# A minibinder on a HEAT repeat surface

Let's begin with the surface our binder covers. It belongs to a HEAT repeat domain-containing protein from Actinomycetes, and it runs across a series of helices and the loops between them. Tryptophans and prolines lie there among charged and polar side chains. Against it we place a helical minibinder of 83 residues.

Here is the target, which may be one domain of the full protein: MSCVTFLNAAQRAALRESGEERLTPEEIRAQHPSPPATESKLRRLRALARNTDPSIRQSAALNQHCPVDVLELLARDSDPTVRQCVARQPLASQRLLRELAKDPVADVRGWVAANPAVTPELLADLAEDEDTTVRGVVRWARNWDADPATPPRTDRAAGPR

And here is the starting binder: MDEDEDEIDEEEIEEDITEEELEELIRLLQALMEGRFSREDYYRFMFLLDRLIDQALRTHNPELQRMAQAMLPIVEYYIFSRQ

Structure prediction before any mutation:
Amino acid sequence: MSCVTFLNAAQRAALRESGEERLTPEEIRAQHPSPPATESKLRRLRALARNTDPSIRQSAALNQHCPVDVLELLARDSDPTVRQCVARQPLASQRLLRELAKDPVADVRGWVAANPAVTPELLADLAEDEDTTVRGVVRWARNWDADPATPPRTDRAAGPR
Amino acid sequence: MDEDEDEIDEEEIEEDITEEELEELIRLLQALMEGRFSREDYYRFMFLLDRLIDQALRTHNPELQRMAQAMLPIVEYYIFSRQ
């Protein structure tokens, strides 16, 4: 059962038109701040990062309070799905993103290209990736990096433009 | 057992996703599926998805975990496979 079945067509249409946002990704996070991490939460995240279940390690990697040392550990996780979660982390450091851009698994490198914190220099490296899917994600990511001062509404795709 | 959850400081609990945030998450997923997934949408979507996953882990709720796990492949399909 898909999540969209919770809402009728009118509700989905109304949600599509609500909340016009002019905010940068950083400003969007500021609208919805996470509470600061306590010592016990940080200790728990470190323990979760060593759990035998990769889905639990994935959750640790995606937590907005995940410490840098835990992200670095999980970036070298044996399970590529865990490393993908690190590559998706919007707060991942540029050093981590550059490391993950060299990952042997194409999906990890693709998620680096999809991370909006990725630099144009790293995107240029990924544009020459051996994997065609990674190169396609670079093209997709470059579409949303258009000048925000005069953005076309192509990221909304539906309008007649 | 679910009671084996280590003591959680009350200060850590309030990060549960709200109904409004879940509706926003669904809307953002729909924007991706319709080709309207912007950089802003990615940040907001992943922020909300991370909160859903964190909640599923903290509460040991398999339905929340399945919901988050269902959304991730959809995101991957539209970002990776529709190129």

Nothing here has been assayed: every structure and every effect on binding is a model's prediction. We compare each mutant with the best design so far, which I'll call the parent.

## Helix 4 and the target's W144

Y42L leaves us with a binder predicted to be weaker. In the parent, Y42 sits on helix 4 and rests against the target's P116 and W144. With leucine, the model cannot place the binder reliably, so we have no new contacts to inspect. Proline and tryptophan both pair well with a flat aromatic ring, and leucine is probably a poor stand-in.

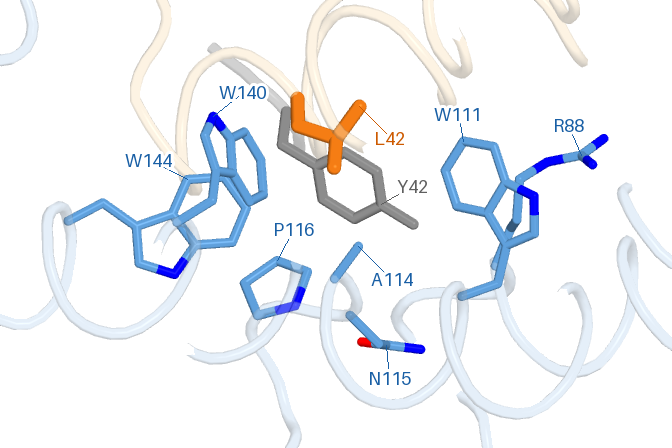
Y42L overlaid on the parent's pose near the target's P116, W140 and W144, with the old side chain gray, the new one orange and target residues blue. The close-ups each come from a single predicted structure, whose polar contacts are dashed; a bond that most other predictions lack is treated as absent in the text.

We change the binder nearby with R39E, and the predicted outcome is a decline in binding. R39 lies against the same target residues, P116 and W144, and forms a salt bridge with the target's D145. The mutant's pose is uncertain, but the chemistry suggests a cause: glutamate is shorter, and it would offer D145 a like charge in place of an opposite one.

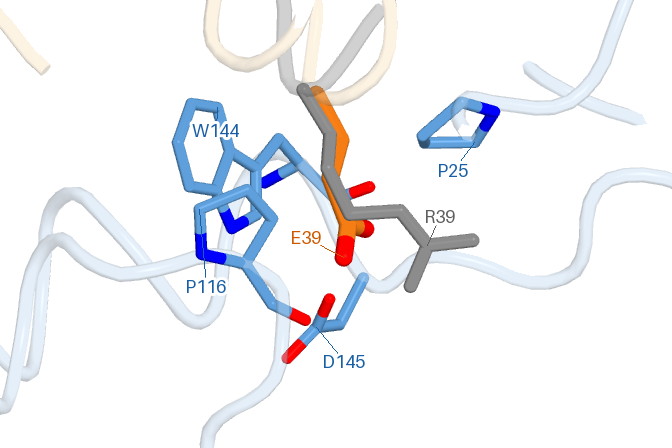
R39E overlaid on the parent's pose, with the target's P116, W144 and D145.

## Helix 3 and the rim

Relative to the parent, E21L makes the modeled interaction weaker. The binder's E21, on helix 3, only grazes the target's H32, and with leucine no dependable pose emerges. A polar group may suit that histidine better than a greasy one, though so light a contact is thin evidence.

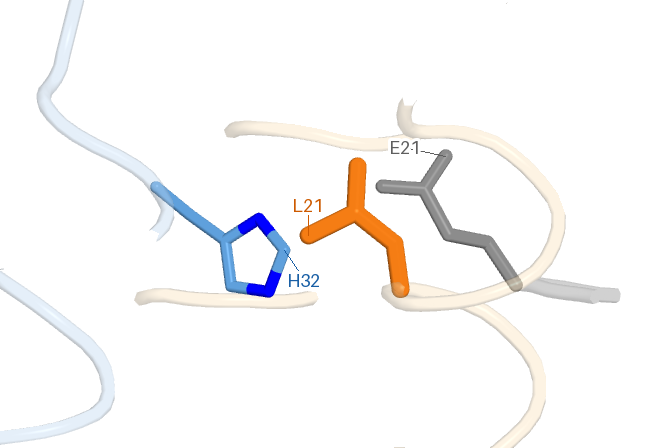
E21L beside the target's H32.

Next we model I26K, and it appears to impair binding. The binder's I26, also on helix 3, just brushes the target's V4, and the lysine mutant has no trustworthy placement. That contact hardly explains the loss. Perhaps isoleucine helps hold the binder's own helices together, a job that lysine would do badly.

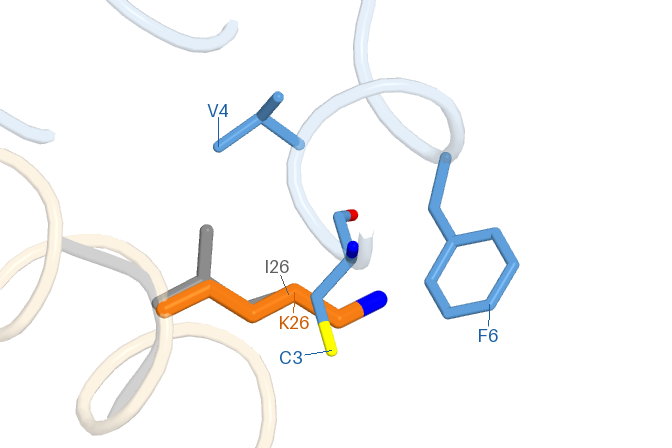
I26K overlaid on the parent's pose, near the target's C3, V4 and F6.

## Helix 4 and the loop before helix 3

For the complex, L48I is predicted to be an affinity-enhancing substitution. Yet neither leucine nor isoleucine at this helix 4 position keeps a steady contact with the target. What changes is the pose. The binder's F37 gains a backbone hydrogen bond to the target's W144, and its Y42 and M46 both settle against the target's P90.

Isoleucine branches closer to the backbone than leucine, so my inference is that it adjusts the binder's internal packing and, through that, its fit. We carry L48I forward in the new parent.

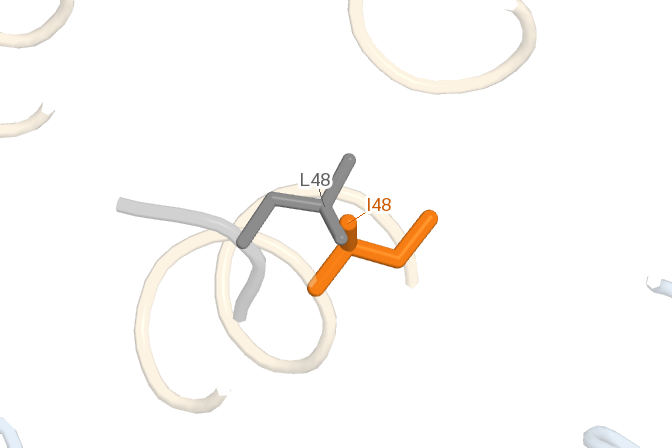
L48I on the binder, with no target residue close enough to be drawn.

T18V leaves this parent a much weaker binder, by prediction. The binder's T18 lies in the loop before helix 3 with no lasting hold on the target, and the valine mutant cannot be positioned with confidence. Target contacts give no explanation. Valine has threonine's shape without its hydroxyl, and threonine often caps the start of a helix, so the damage may be internal.

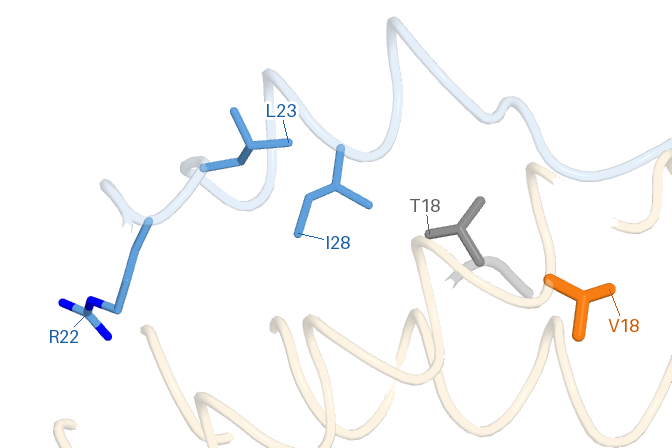
T18V, with the target's R22, L23 and I28.

## Helix 5 and the surface around the target's W111

We make the substitution Q65H, and the computed result is a steep decline in binding. The binder's Q65, on helix 5, lightly skims the target's S55, I56 and S59. With histidine the pose becomes unreliable. A rigid ring might fit less easily than a flexible amide, but such faint contacts don't account for so large an effect.

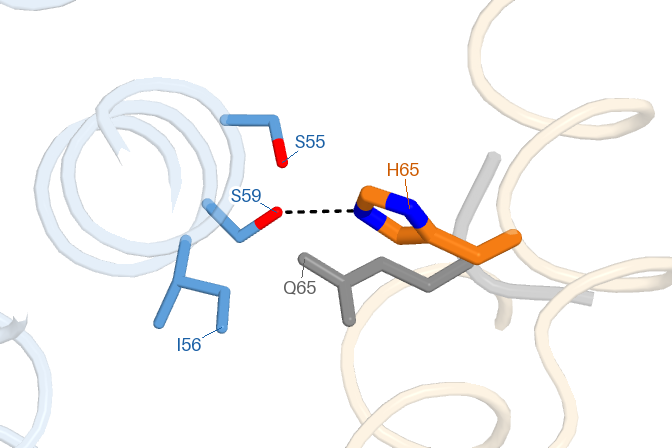
Q65H beside the target's S55, I56 and S59.

Compared with the parent, F80I makes the predicted interaction far weaker. The binder's F80 nestles against the target's G110, W111, T133 and V137, whereas the mutant finds no convincing pose. Glycine has no side chain, so it leaves room for a broad ring to lie close. Isoleucine is hydrophobic too, but it likely lacks the reach and flatness to cover this patch.

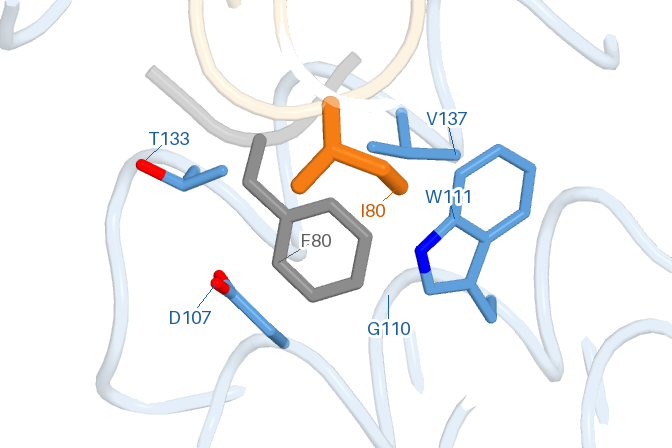
F80I among the target's G110, W111, T133 and V137.

Now we model E76A, and it appears to impair binding severely. The binder's E76 lies against the target's W111 and close to its D107, another negative charge. You might expect that removing the repulsion would help, yet the alanine mutant has no secure pose. Presumably the contact that the longer side chain makes with the tryptophan outweighs the cost of the charge.

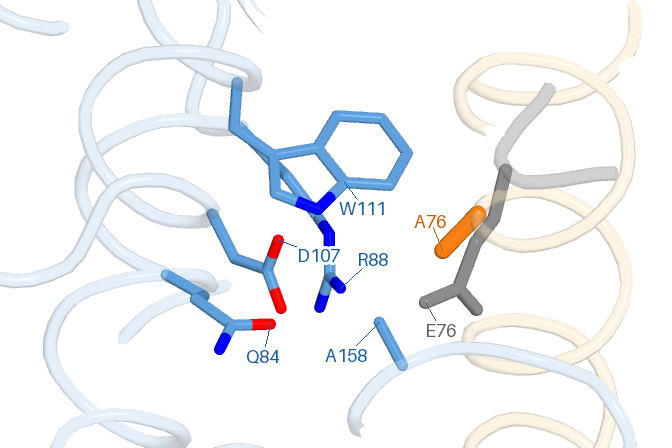
E76A, with the target's Q84, R88, D107 and W111.

## Across helices 4 and 5

In the modeled complex, Y42P is a strongly affinity-reducing substitution. In our current parent, Y42 rests on the target's P90, P116 and W144 and hydrogen bonds to the backbone of its R88. The proline mutant cannot be placed reliably. Like leucine, proline lacks both the aromatic ring and the hydroxyl, and it may also distort helix 4.

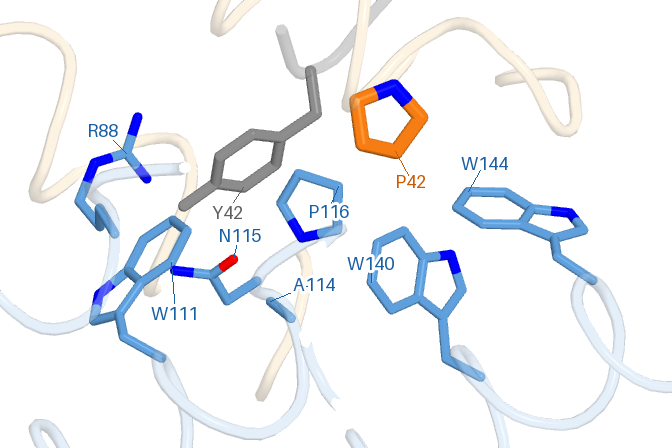
Y42P near the target's R88, P116 and W144.

E76G leaves the binder far weaker in the prediction. Again we give up the contact with the target's W111 along with the like charge near its D107, and again the pose is uncertain. Glycine may loosen helix 5, but alanine favors helices and also fares badly. The missing side chain is the simpler explanation for both.

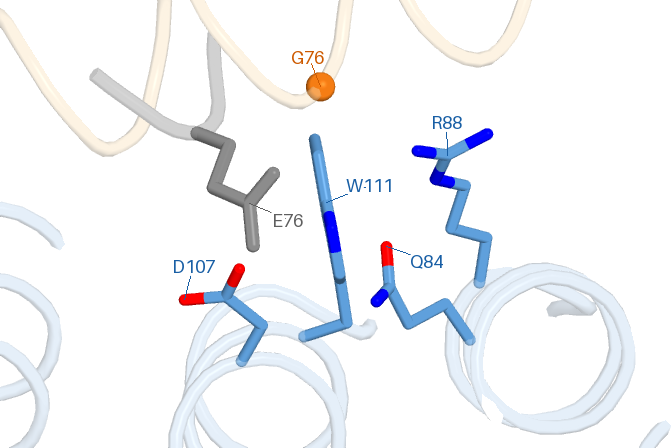
E76G, with the target's Q84, R88, D107 and W111.

We change helix 4 with M46R, and the expected outcome is a sharp drop in binding. The binder's M46 leans on the target's P90, while arginine yields no dependable arrangement. Methionine offers that proline a pliable, nonpolar surface. Arginine would bring a positive charge into the same space, near the target's R88, which is probably unwelcome.

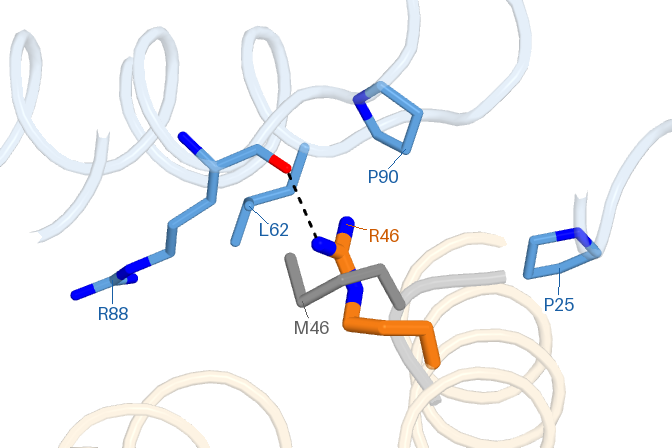
M46R near the target's L62, R88 and P90.

## Around the binder's face

Relative to the parent, M33W makes the computed interaction much weaker. The binder's M33, on helix 3, has no persistent contact with the target, and the tryptophan mutant's placement is in doubt. The contacts leave this unexplained, though the bulky ring could crowd the binder's own fold.

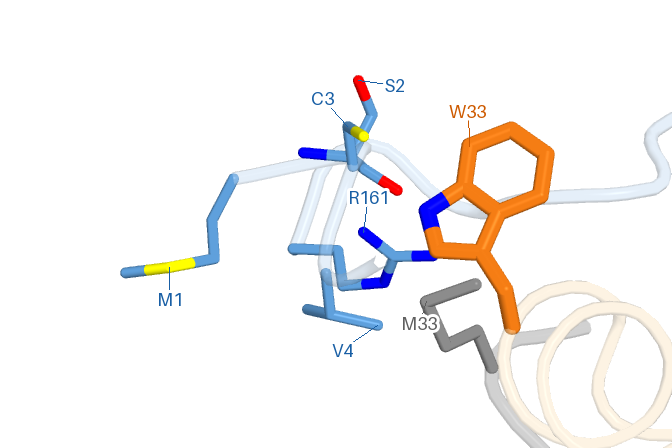
M33W overlaid on the parent's pose, near the target's M1, S2, C3 and V4.

Back on helix 4 we model Y42R, which appears to impair binding greatly. We lose the tyrosine that meets the target's P90, P116, W144 and R88 backbone, and no reliable pose takes its place. Arginine can stack on tryptophan and donate hydrogen bonds, but that seems insufficient here. Together with leucine and proline, it points to a need for the aromatic ring, with the hydroxyl's share untested.

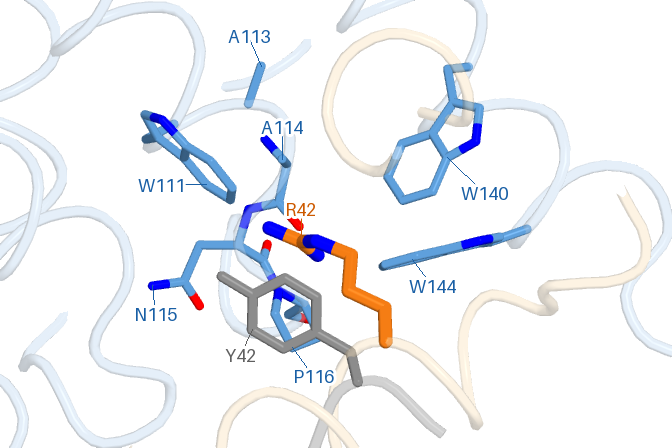
Y42R overlaid on the parent's pose, with the target's W111, P116, W140 and W144.

For the complex, E15Y is predicted to be a strongly affinity-enhancing substitution. The binder's E15, on helix 2, forms a salt bridge with the target's K41 in the starting design, but has no steady partner in the current parent. Tyrosine instead lies along the target's loop of P33, S34, P35 and P36. Proline rings pack well against aromatic faces, which plausibly gives the binder a new anchor.

The pose shifts as well. The binder's E12 meets the target's P35, and its E21 now packs against and hydrogen bonds to the target's H32. Meanwhile, the binder's Q69 gives up hydrogen bonds to the target's S59 and S55 backbone. We keep E15Y.

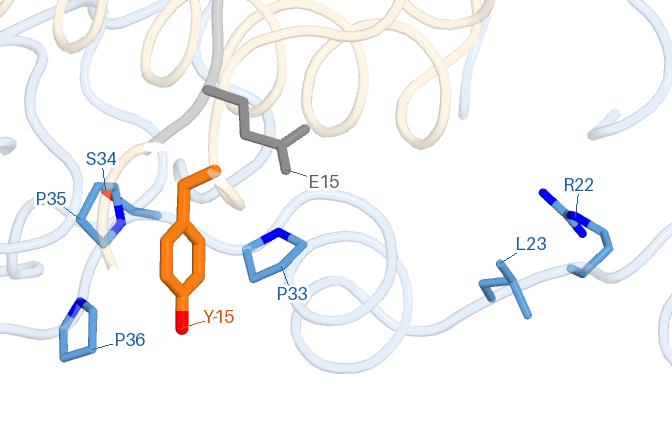
E15Y beside the target's P33, S34, P35 and P36.

## What this target wants

Our best design combines L48I and E15Y. It is predicted to bind far better than the starting design, with a confidently modeled interface.

Here is its sequence: MDEDEDEIDEEEIEYDITEEELEELIRLLQALMEGRFSREDYYRFMFILDRLIDQALRTHNPELQRMAQAMLPIVEYYIFSRQ

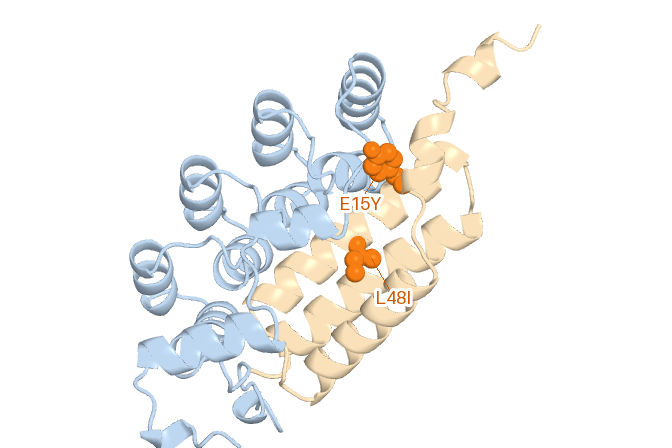
The whole final complex, with the target pale blue, the binder pale orange and the side chains that differ from the start as orange spheres.

The predictions favor aromatic rings on the target's prolines and tryptophans. The binder's Y15 covers the loop from P33 to P36, its Y42 sits among P90, W111, P116 and W144, and its F80 lies by G110 and W111. Its Y43, F47 and I79 extend that packing, though we have not varied them.

Around those rings, the model favors the binder's nonpolar M46 against the target's P90, its positive R39 facing D145, its polar E21 at H32, and the long side chain of its E76 on W111. Isoleucine is preferred to leucine at binder position 48, which touches the target's H32 in the final pose.

The predictions argue against giving up the rings at binder positions 42 and 80, reversing the charge at 39, adding one at 46, or trimming 76. They also urge caution at the binder's T18, I26, M33 and Q65, where the substitutions tried are predicted to weaken binding despite little or no contact with the target.